Scientist: An arginine on one of the target's loops meets several binder residues at once. The target is a DUF481 domain-containing protein from Flammeovirga, possibly just one domain of it, and the binder is a 90-residue miniprotein.

The target sequence is MKRILLFALTLALATITNAQSIKGVVLGEKYGHSTATITSLGGHRGEIKVFKDQDDIVYTAIFKSSTYLTTSKFETLKKNIEKYYDVKLKFNSRTNGYYTQKKDVLYSLRTTEYSNADNAGSSSPNFKFEFQISLINLAQDHLLYLRDSADVDF

The starting binder is SEEEAERVVRALVAAAAGGFVDKKDLKKAKEESKNVDPEDAFDALSKYISQISSPAERLLVLQELHPEFPKAGSPLEALEALREIAAKHL

Backbone model:
Amino acid sequence: MKRILLFALTLALATITNAQSIKGVVLGEKYGHSTATITSLGGHRGEIKVFKDQDDIVYTAIFKSSTYLTTSKFETLKKNIEKYYDVKLKFNSRTNGYYTQKKDVLYSLRTTEYSNADNAGSSSPNFKFEFQISLINLAQDHLLYLRDSADVDF
Amino acid sequence: SEEEAERVVRALVAAAAGGFVDKKDLKKAKEESKNVDPEDAFDALSKYISQISSPAERLLVLQELHPEFPKAGSPLEALEALREIAAKHL
Repeated sequence: MKRILLFALTLALATITNAQSIKGVVLGEKYGHSTATITSLGGHRGEIKVFKDQDDIVYTAIFKSSTYLTTSKFETLKKNIEKYYDVKLKFNSRTNGYYTQKKDVLYSLRTTEYSNADNAGSSSPNFKFEFQISLINLAQDHLLYLRDSADVDF
Repeated sequence: SEEEAERVVRALVAAAAGGFVDKKDLKKAKEESKNVDPEDAFDALSKYISQISSPAERLLVLQELHPEFPKAGSPLEALEALREIAAKHL
């Protein structure tokens, strides 16, 4: 009885942490911790940045890698993200990255900062990446709020 | 003209959003933006954003304009901010 209940609770917690979160940062929740934290994602070291509205509600979380990846490792990361969140990321030429929307959540994965060694004998680029999740409507509302507040100097 | 403002803004926003833009075209758009009526440019930007049908894609574009764009207090300042953001890709 207790083991069955504990197992069911553990399973429910696992599914909740997958839904709208990165490394325990949950979209739509009040967040009182540091907005920049050193961590890892998919085995790649980097930093989680947390963006909150005026009520300290998280609308965006972005992991920025500090290490470089080959194209092969990036494709593996992309597949693992797609499996973990149960999404299919599509390339978008307007923003030069991979993204999708599932319900009200944006998932975005893009390459940044290329390492340009001498290119001696290498044709494969090494680059950093950013993985972002956002509550689309809350993020848009907050960006508009910031614009309006910044213009208030009557 | 409104047509010139639309062409210029389209190039500047594409660069600002991280999309691929030929550097010669971006340099030309940056220079031409100095002769565009700021009100026409602001209207063109608003129209460009509103025509993005995907809410997720629209957010990705809007966030690349932040934080520089919210500091603008006028269409002229908004155009200058857009030009500065886009120029980072030259």

Colleague: That arginine is Arg94. The binder's fourth helix runs from there across the target's strands to a target helix. Every structure and binding outcome here is computed, not measured.

Scientist: In the first round, does Ala11Ile/Ala17Thr weaken or strengthen the association?

Colleague: It is predicted to do neither. Both sit in the binder's first helix, where position 11 has no lasting target contact either way. Ala17 only grazes the target's Arg94 and Thr95, while threonine hydrogen-bonds to the Arg94 backbone, with no evident gain. The starting binder remains the parent sequence, the best so far.

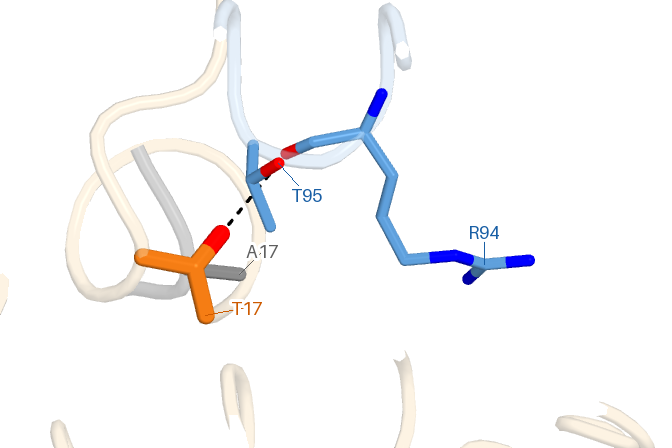
Ala17Thr beside Arg94 and Thr95, with the old side chain gray, the new one orange and target residues blue. These views use one predicted model apiece and draw its polar contacts as dashes; the discussion ignores those that don't recur across predictions.

Scientist: Would Glu57Gln tighten or loosen the grip?

Colleague: Loosen it, the prediction says. Glu57, in the fourth helix, forms a salt bridge with the target's Arg94, hydrogen-bonds to Asn92 and rests against Tyr99. With glutamine, the binder has no reliable placement. The two side chains are nearly the same shape, so the missing negative charge is the probable cause.

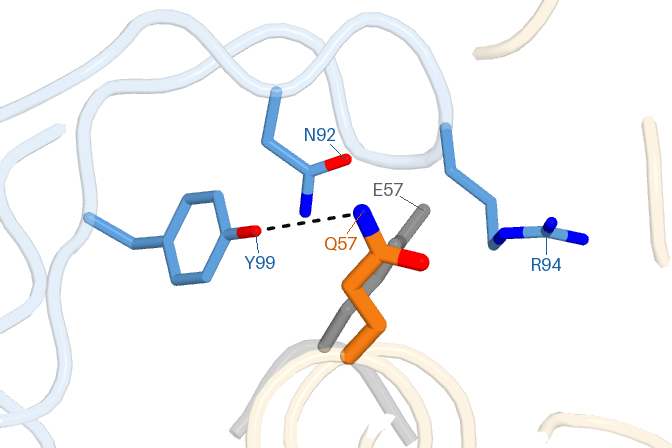
Glu57Gln with the target's Asn92, Arg94 and Tyr99.

Scientist: Is the binder worse than the parent sequence after Ala56Ile/Val61Gln?

Colleague: Yes, it is predicted to bind far worse. In the fourth helix, Ala56 lies against the target's Tyr99 and Val61 against Arg94, and the variant finds no convincing pose. Isoleucine may crowd the tyrosine, or glutamine may spoil a nonpolar contact; the pair can't be separated.

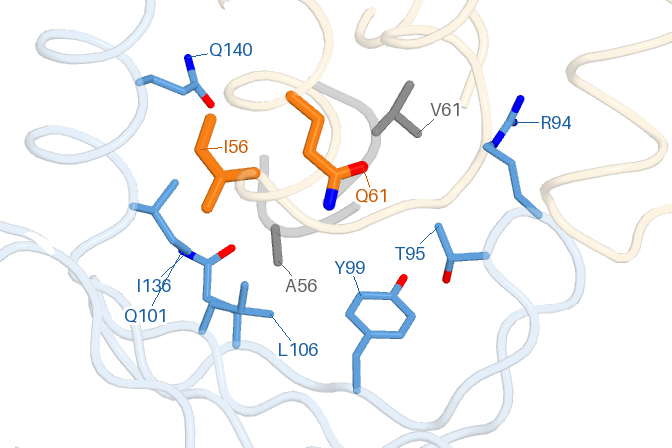
Ala56Ile/Val61Gln laid onto the parent's pose, near the target's Arg94, Tyr99 and Leu106.

Scientist: Will the target be bound less tightly after Leu59Phe/Glu64Asn?

Colleague: No, about equally tightly in the model. Phenylalanine keeps Leu59's contacts with the target's Leu106, Ile136, Ala139 and Gln140, and adds Leu143. Further along the helix, asparagine gives up Glu64's salt bridge to Arg110 and just brushes Thr95. The binder's Tyr48 also loses its hydrogen bond to Arg94. Gains and losses may cancel, and neither mutation is kept.

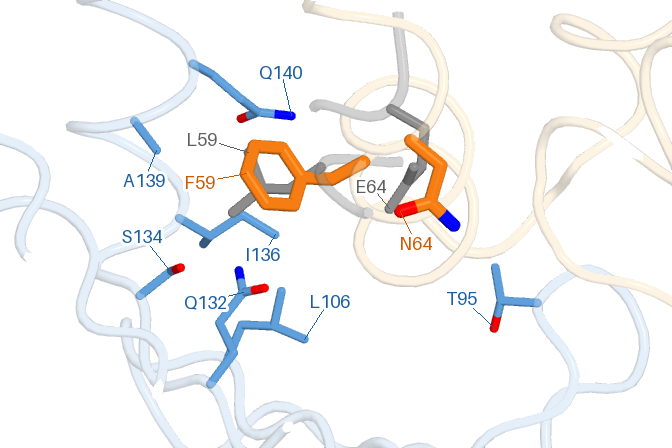
Leu59Phe/Glu64Asn with the target's Thr95, Leu106, Ile136, Ala139 and Gln140.

Scientist: Can you help me understand how Ala17Trp affects recognition of the target?

Colleague: Predicted recognition suffers. Alanine's light touch on the target's Arg94 and Thr95 gives way to an uncertain binding mode. Since threonine is tolerated here, the space beside that loop may admit a small side chain but not a bulky double ring.

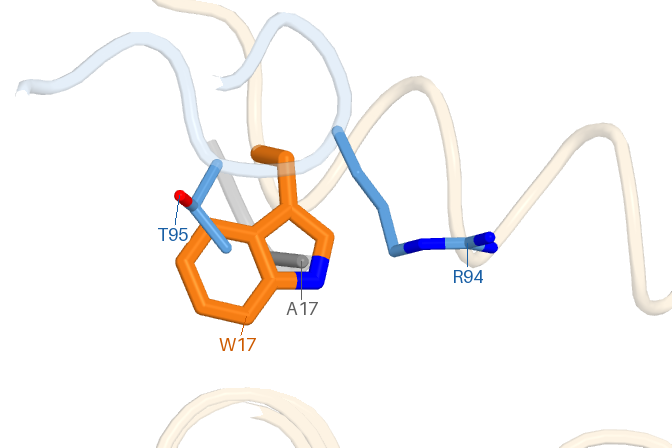
Ala17Trp laid onto the parent's pose, beside the target's Arg94 and Thr95.

Scientist: What happens to binding with Ser54Thr/Ala56Arg/Leu60Phe?

Colleague: It likely falls sharply, and no dependable pose emerges. All three original residues meet the target's Tyr99: Ser54 faintly, from the loop before the fourth helix, and Ala56 and Leu60 closely, with Leu60 also touching Leu106. Larger side chains may overfill this area, though no single mutation can be blamed.

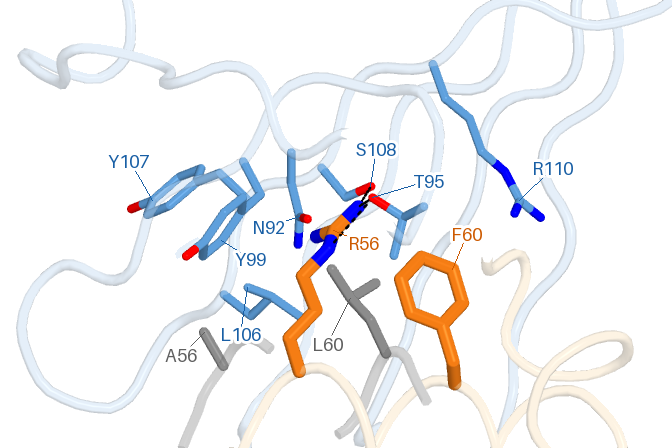
Ala56Arg and Leu60Phe near the target's Tyr99, Leu106 and Ser108.

Scientist: Does Ser54Asp/Glu68Leu weaken or strengthen the association?

Colleague: It strengthens the predicted association, and this becomes the parent sequence. Aspartate turns serine's faint contact into a hydrogen bond with the target's Tyr99, whose hydroxyl suits a carboxylate partner. Position 68, late in the fourth helix, has no steady target contact with either residue, but its neighbour Phe69 now lies against the target's Leu143 and Arg147. Either mutation could contribute.

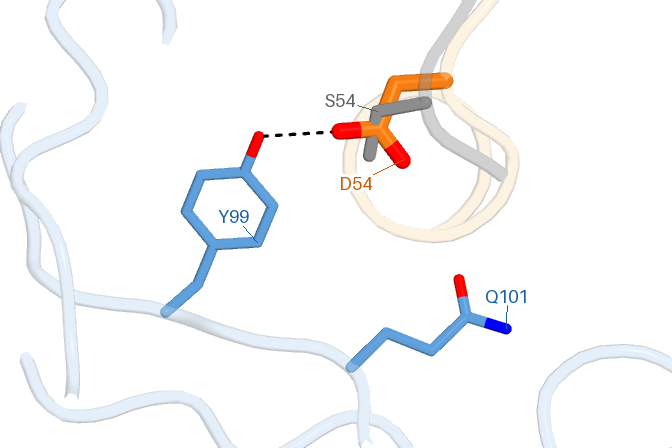
Ser54Asp with the target's Tyr99 and Gln101.

Scientist: Would Tyr48Gln/Leu60His tighten or loosen the grip?

Colleague: Loosen it greatly, by prediction, leaving no trustworthy pose. Tyr48, in the third helix, both hydrogen-bonds to and leans on the target's Arg94, while Leu60 covers Tyr99 and Leu106. A polar histidine probably suits that greasy patch poorly, but losing the tyrosine ring could matter too.

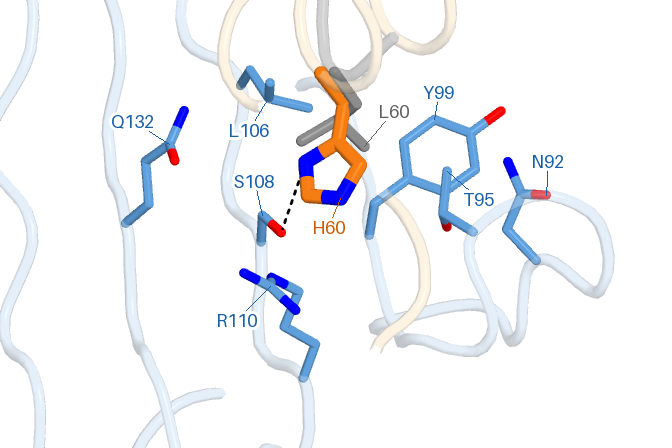
Leu60His near the target's Thr95, Tyr99, Leu106 and Ser108.

Scientist: Is the binder worse after Arg58Met/Leu60Phe/Leu62Phe?

Colleague: Yes, much worse in the prediction, again without a clear placement. In the parent's fourth helix, Arg58 skims the target's Gln140 and Leu62 rests on it. Each variant replacing Leu60 has fared badly, which suggests that leucine fits closely over Tyr99 and Leu106, though it is never changed alone.

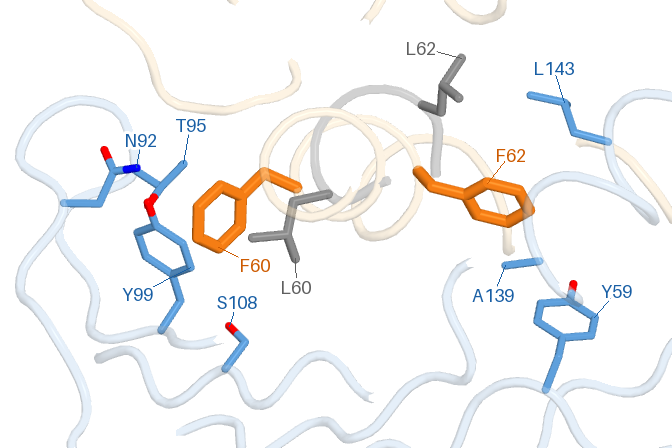
Leu60Phe and Leu62Phe with the target's Tyr59, Tyr99, Ala139 and Leu143.

Scientist: Will the target be bound less tightly after Leu62Arg?

Colleague: No, the expected binding is about the same. Arginine keeps leucine's contact with the target's Gln140 and adds a hydrogen bond to it, but brings a positive charge near Arg147. Repulsion may offset the new bond. Leu62 stays.

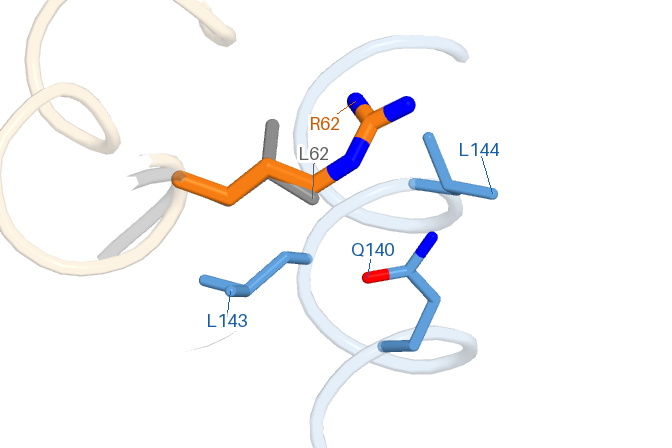
Leu62Arg with the target's Gln140, Leu143 and Leu144.

Scientist: I wonder what Gln63Leu does to recognition.

Colleague: Predicted recognition improves, giving a new parent sequence. This fourth-helix position trades a hydrogen bond to the target's Gln132 for nonpolar contact with Ala139 and Leu143, and burying that surface is plausibly worth more. The binder also shifts: the Ala17 backbone hydrogen-bonds to the target's Arg110 and Leu60 reaches Thr95, while Glu57 no longer lies snugly along Arg94.

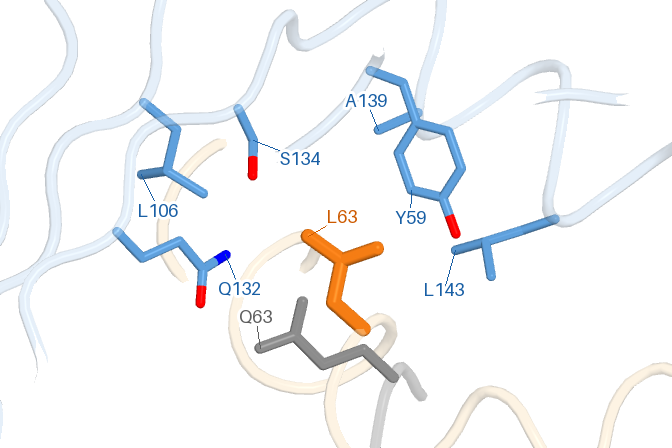
Gln63Leu with the target's Gln132, Ala139 and Leu143.

Scientist: What happens to binding with Ala17Thr/Pro67Gln?

Colleague: It likely goes down. Thr17 bonds to the target's Arg94 backbone, replacing Ala17's link to Arg110. In the fourth helix, Pro67 has no steady contact, whereas glutamine touches the target's Phe51 and Ile62 and hydrogen-bonds to Gln132. But the binder moves, Tyr48 loses its bond to Arg94, and Phe69 leaves Leu143 and Leu146. Those losses may outweigh the additions.

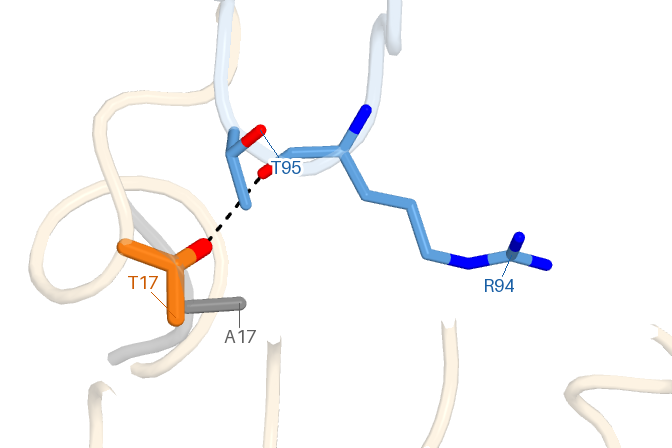
Ala17Thr beside the target's Arg94 and Thr95.

Scientist: Does Ser46Asp/Pro55Lys/Glu64Tyr weaken or strengthen the association?

Colleague: It weakens it greatly in the model. Tyr64 lies against the target's Thr95 and Arg110 and hydrogen-bonds to Ser108, but cannot form glutamate's salt bridge with Arg110. Position 46, in the third helix, loses a faint touch on the target's Leu5, and position 55, opening the fourth, gains one on Gln140. The pose shifts and Phe69 comes off Leu143, Leu146 and Arg147. The salt bridge alone may not explain this, since the earlier Asn64 variant holds level without it.

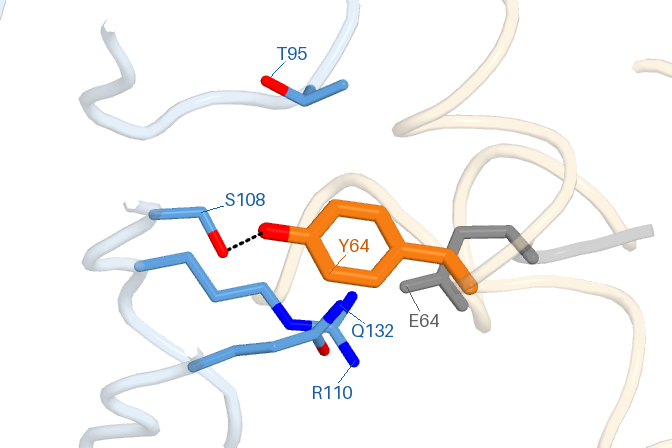
Glu64Tyr with the target's Thr95, Ser108, Arg110 and Gln132.

Scientist: Would Gly18Ser tighten or loosen the grip?

Colleague: Neither, likely. Gly18, in the loop after the first helix, grazes the target's Arg94, Thr95, Asn96 and Arg110. Serine settles against Thr95, and the binder's Phe20 reaches Thr111 and Thr112. These peripheral contacts seem to add little, and glycine stays.

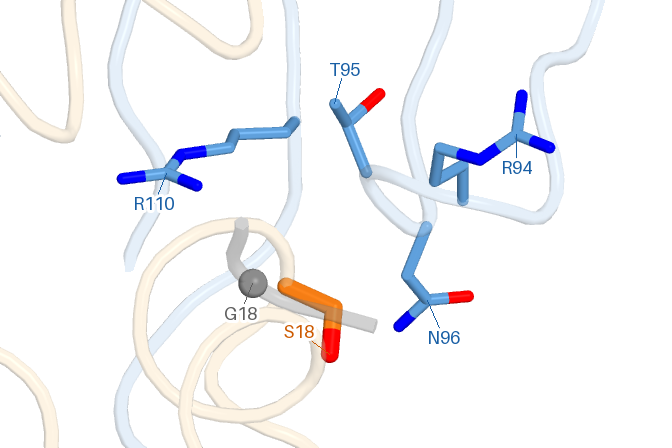
Gly18Ser with the target's Arg94, Thr95, Asn96 and Arg110.

Scientist: Is the binder worse than the parent sequence after Leu68Glu?

Colleague: Yes, it is predicted to bind far worse. Neither residue touches the target steadily, yet restoring glutamate shifts the pose, removes Ala17's bond to Arg110 and takes Phe69 off Leu143 and Leu146. So leucine matters here in its own right, perhaps by shaping the helix end that presents Phe69.

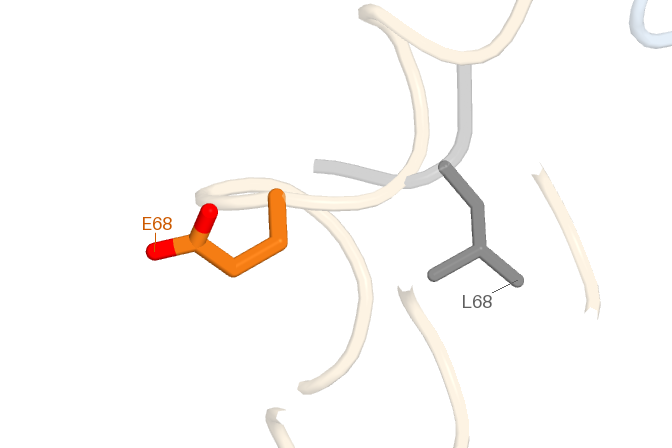
Leu68Glu, with the old binder laid onto the new pose and no target residue close enough to draw.

Scientist: Will the target be bound less tightly after Arg58Lys/Ala72Gly?

Colleague: Yes, much less tightly, by prediction. Position 58 has no steady contact before or after. Ala72, in the loop after the fourth helix, rests on the target's Arg147, while glycine merely brushes Ala150. Phe69 also loses Leu143, and Leu60 loses Ser108. Glycine may make the loop too flexible, though the lysine could share the blame.

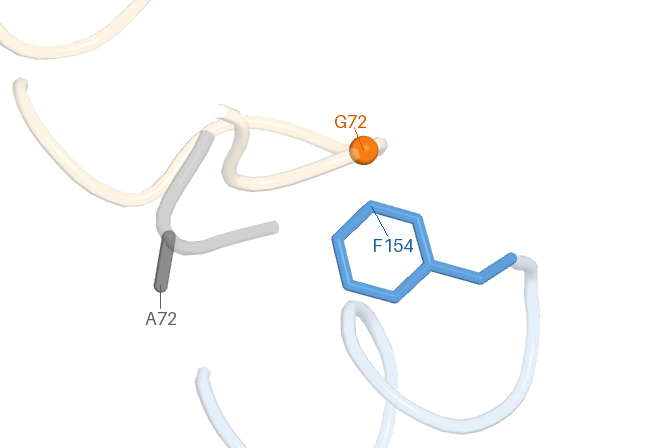
Ala72Gly near the target's Phe154, with the old binder laid onto the new pose.

Scientist: Can you help me understand the effect of Val61Ile/His66Tyr/Leu76Lys on recognition?

Colleague: Predicted recognition improves, and all three are kept. Val61 only skims the target's Arg94 and Thr95 in this parent, whereas the larger isoleucine lies against Arg94. Tyr66 exchanges histidine's faint contacts with Leu143 and Leu146 for the aromatic Phe51. Position 76, in the fifth helix, has no steady contact either way. Glu57 again lies along Arg94, although Tyr48 loses its hydrogen bond there. Fuller packing is a plausible explanation, but no mutation is isolated.

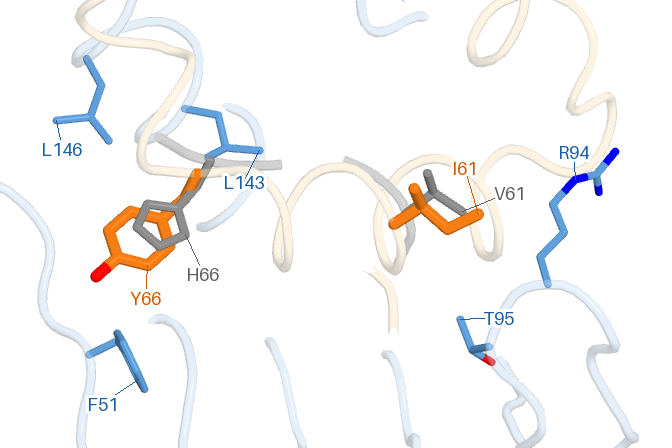
Val61Ile and His66Tyr with the target's Phe51, Arg94, Thr95, Leu143 and Leu146.

Scientist: Which design comes out best overall?

Colleague: That one, carrying Ser54Asp/Val61Ile/Gln63Leu/His66Tyr/Glu68Leu/Leu76Lys. Its interface is confidently modelled, and its predicted binding is far better than the starting binder's.

Its sequence is SEEEAERVVRALVAAAAGGFVDKKDLKKAKEESKNVDPEDAFDALSKYISQISDPAERLLILLELYPLFPKAGSPKEALEALREIAAKHL

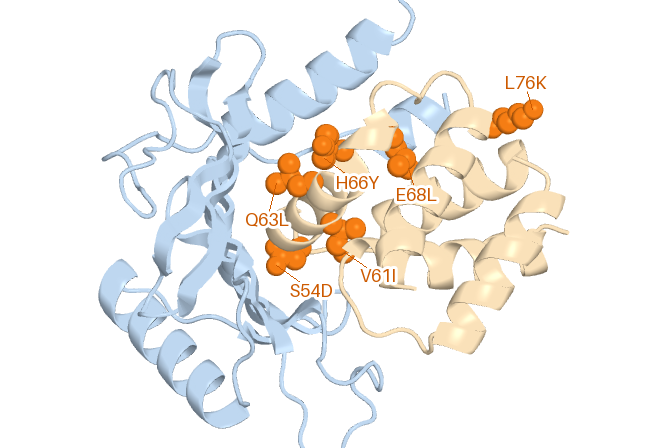
The final complex, target pale blue and binder pale orange, with side chains that differ from the start as orange spheres.

Scientist: So what does this target want from a binder?

Colleague: Around the target's Arg94, the predictions favor a negative charge at binder position 57, with nonpolar Ile52 and Ile61 alongside. The target's Tyr99 takes a hydrogen bond from Asp54 and close contact from Leu60. Glu64 pairs with Arg110, though the need for that charge is less clear.

Along the target's helix, they favor hydrophobic side chains: Leu59 on Ile136, Leu63 on Ala139 and Leu143, and Phe69 on Leu143, Leu146 and Arg147, apparently supported by Leu68. Nearby, Tyr66 meets the target's Phe51.

They argue against neutralising Glu57, putting tryptophan at 17 or returning glutamate to 68. Less certainly, because other mutations come along, they discourage enlarging Ala56, replacing Leu60 or putting glycine at 72. Extra hydrogen bonds alone bring little predicted benefit, and variants that pull Phe69 off the target's helix consistently fare worse.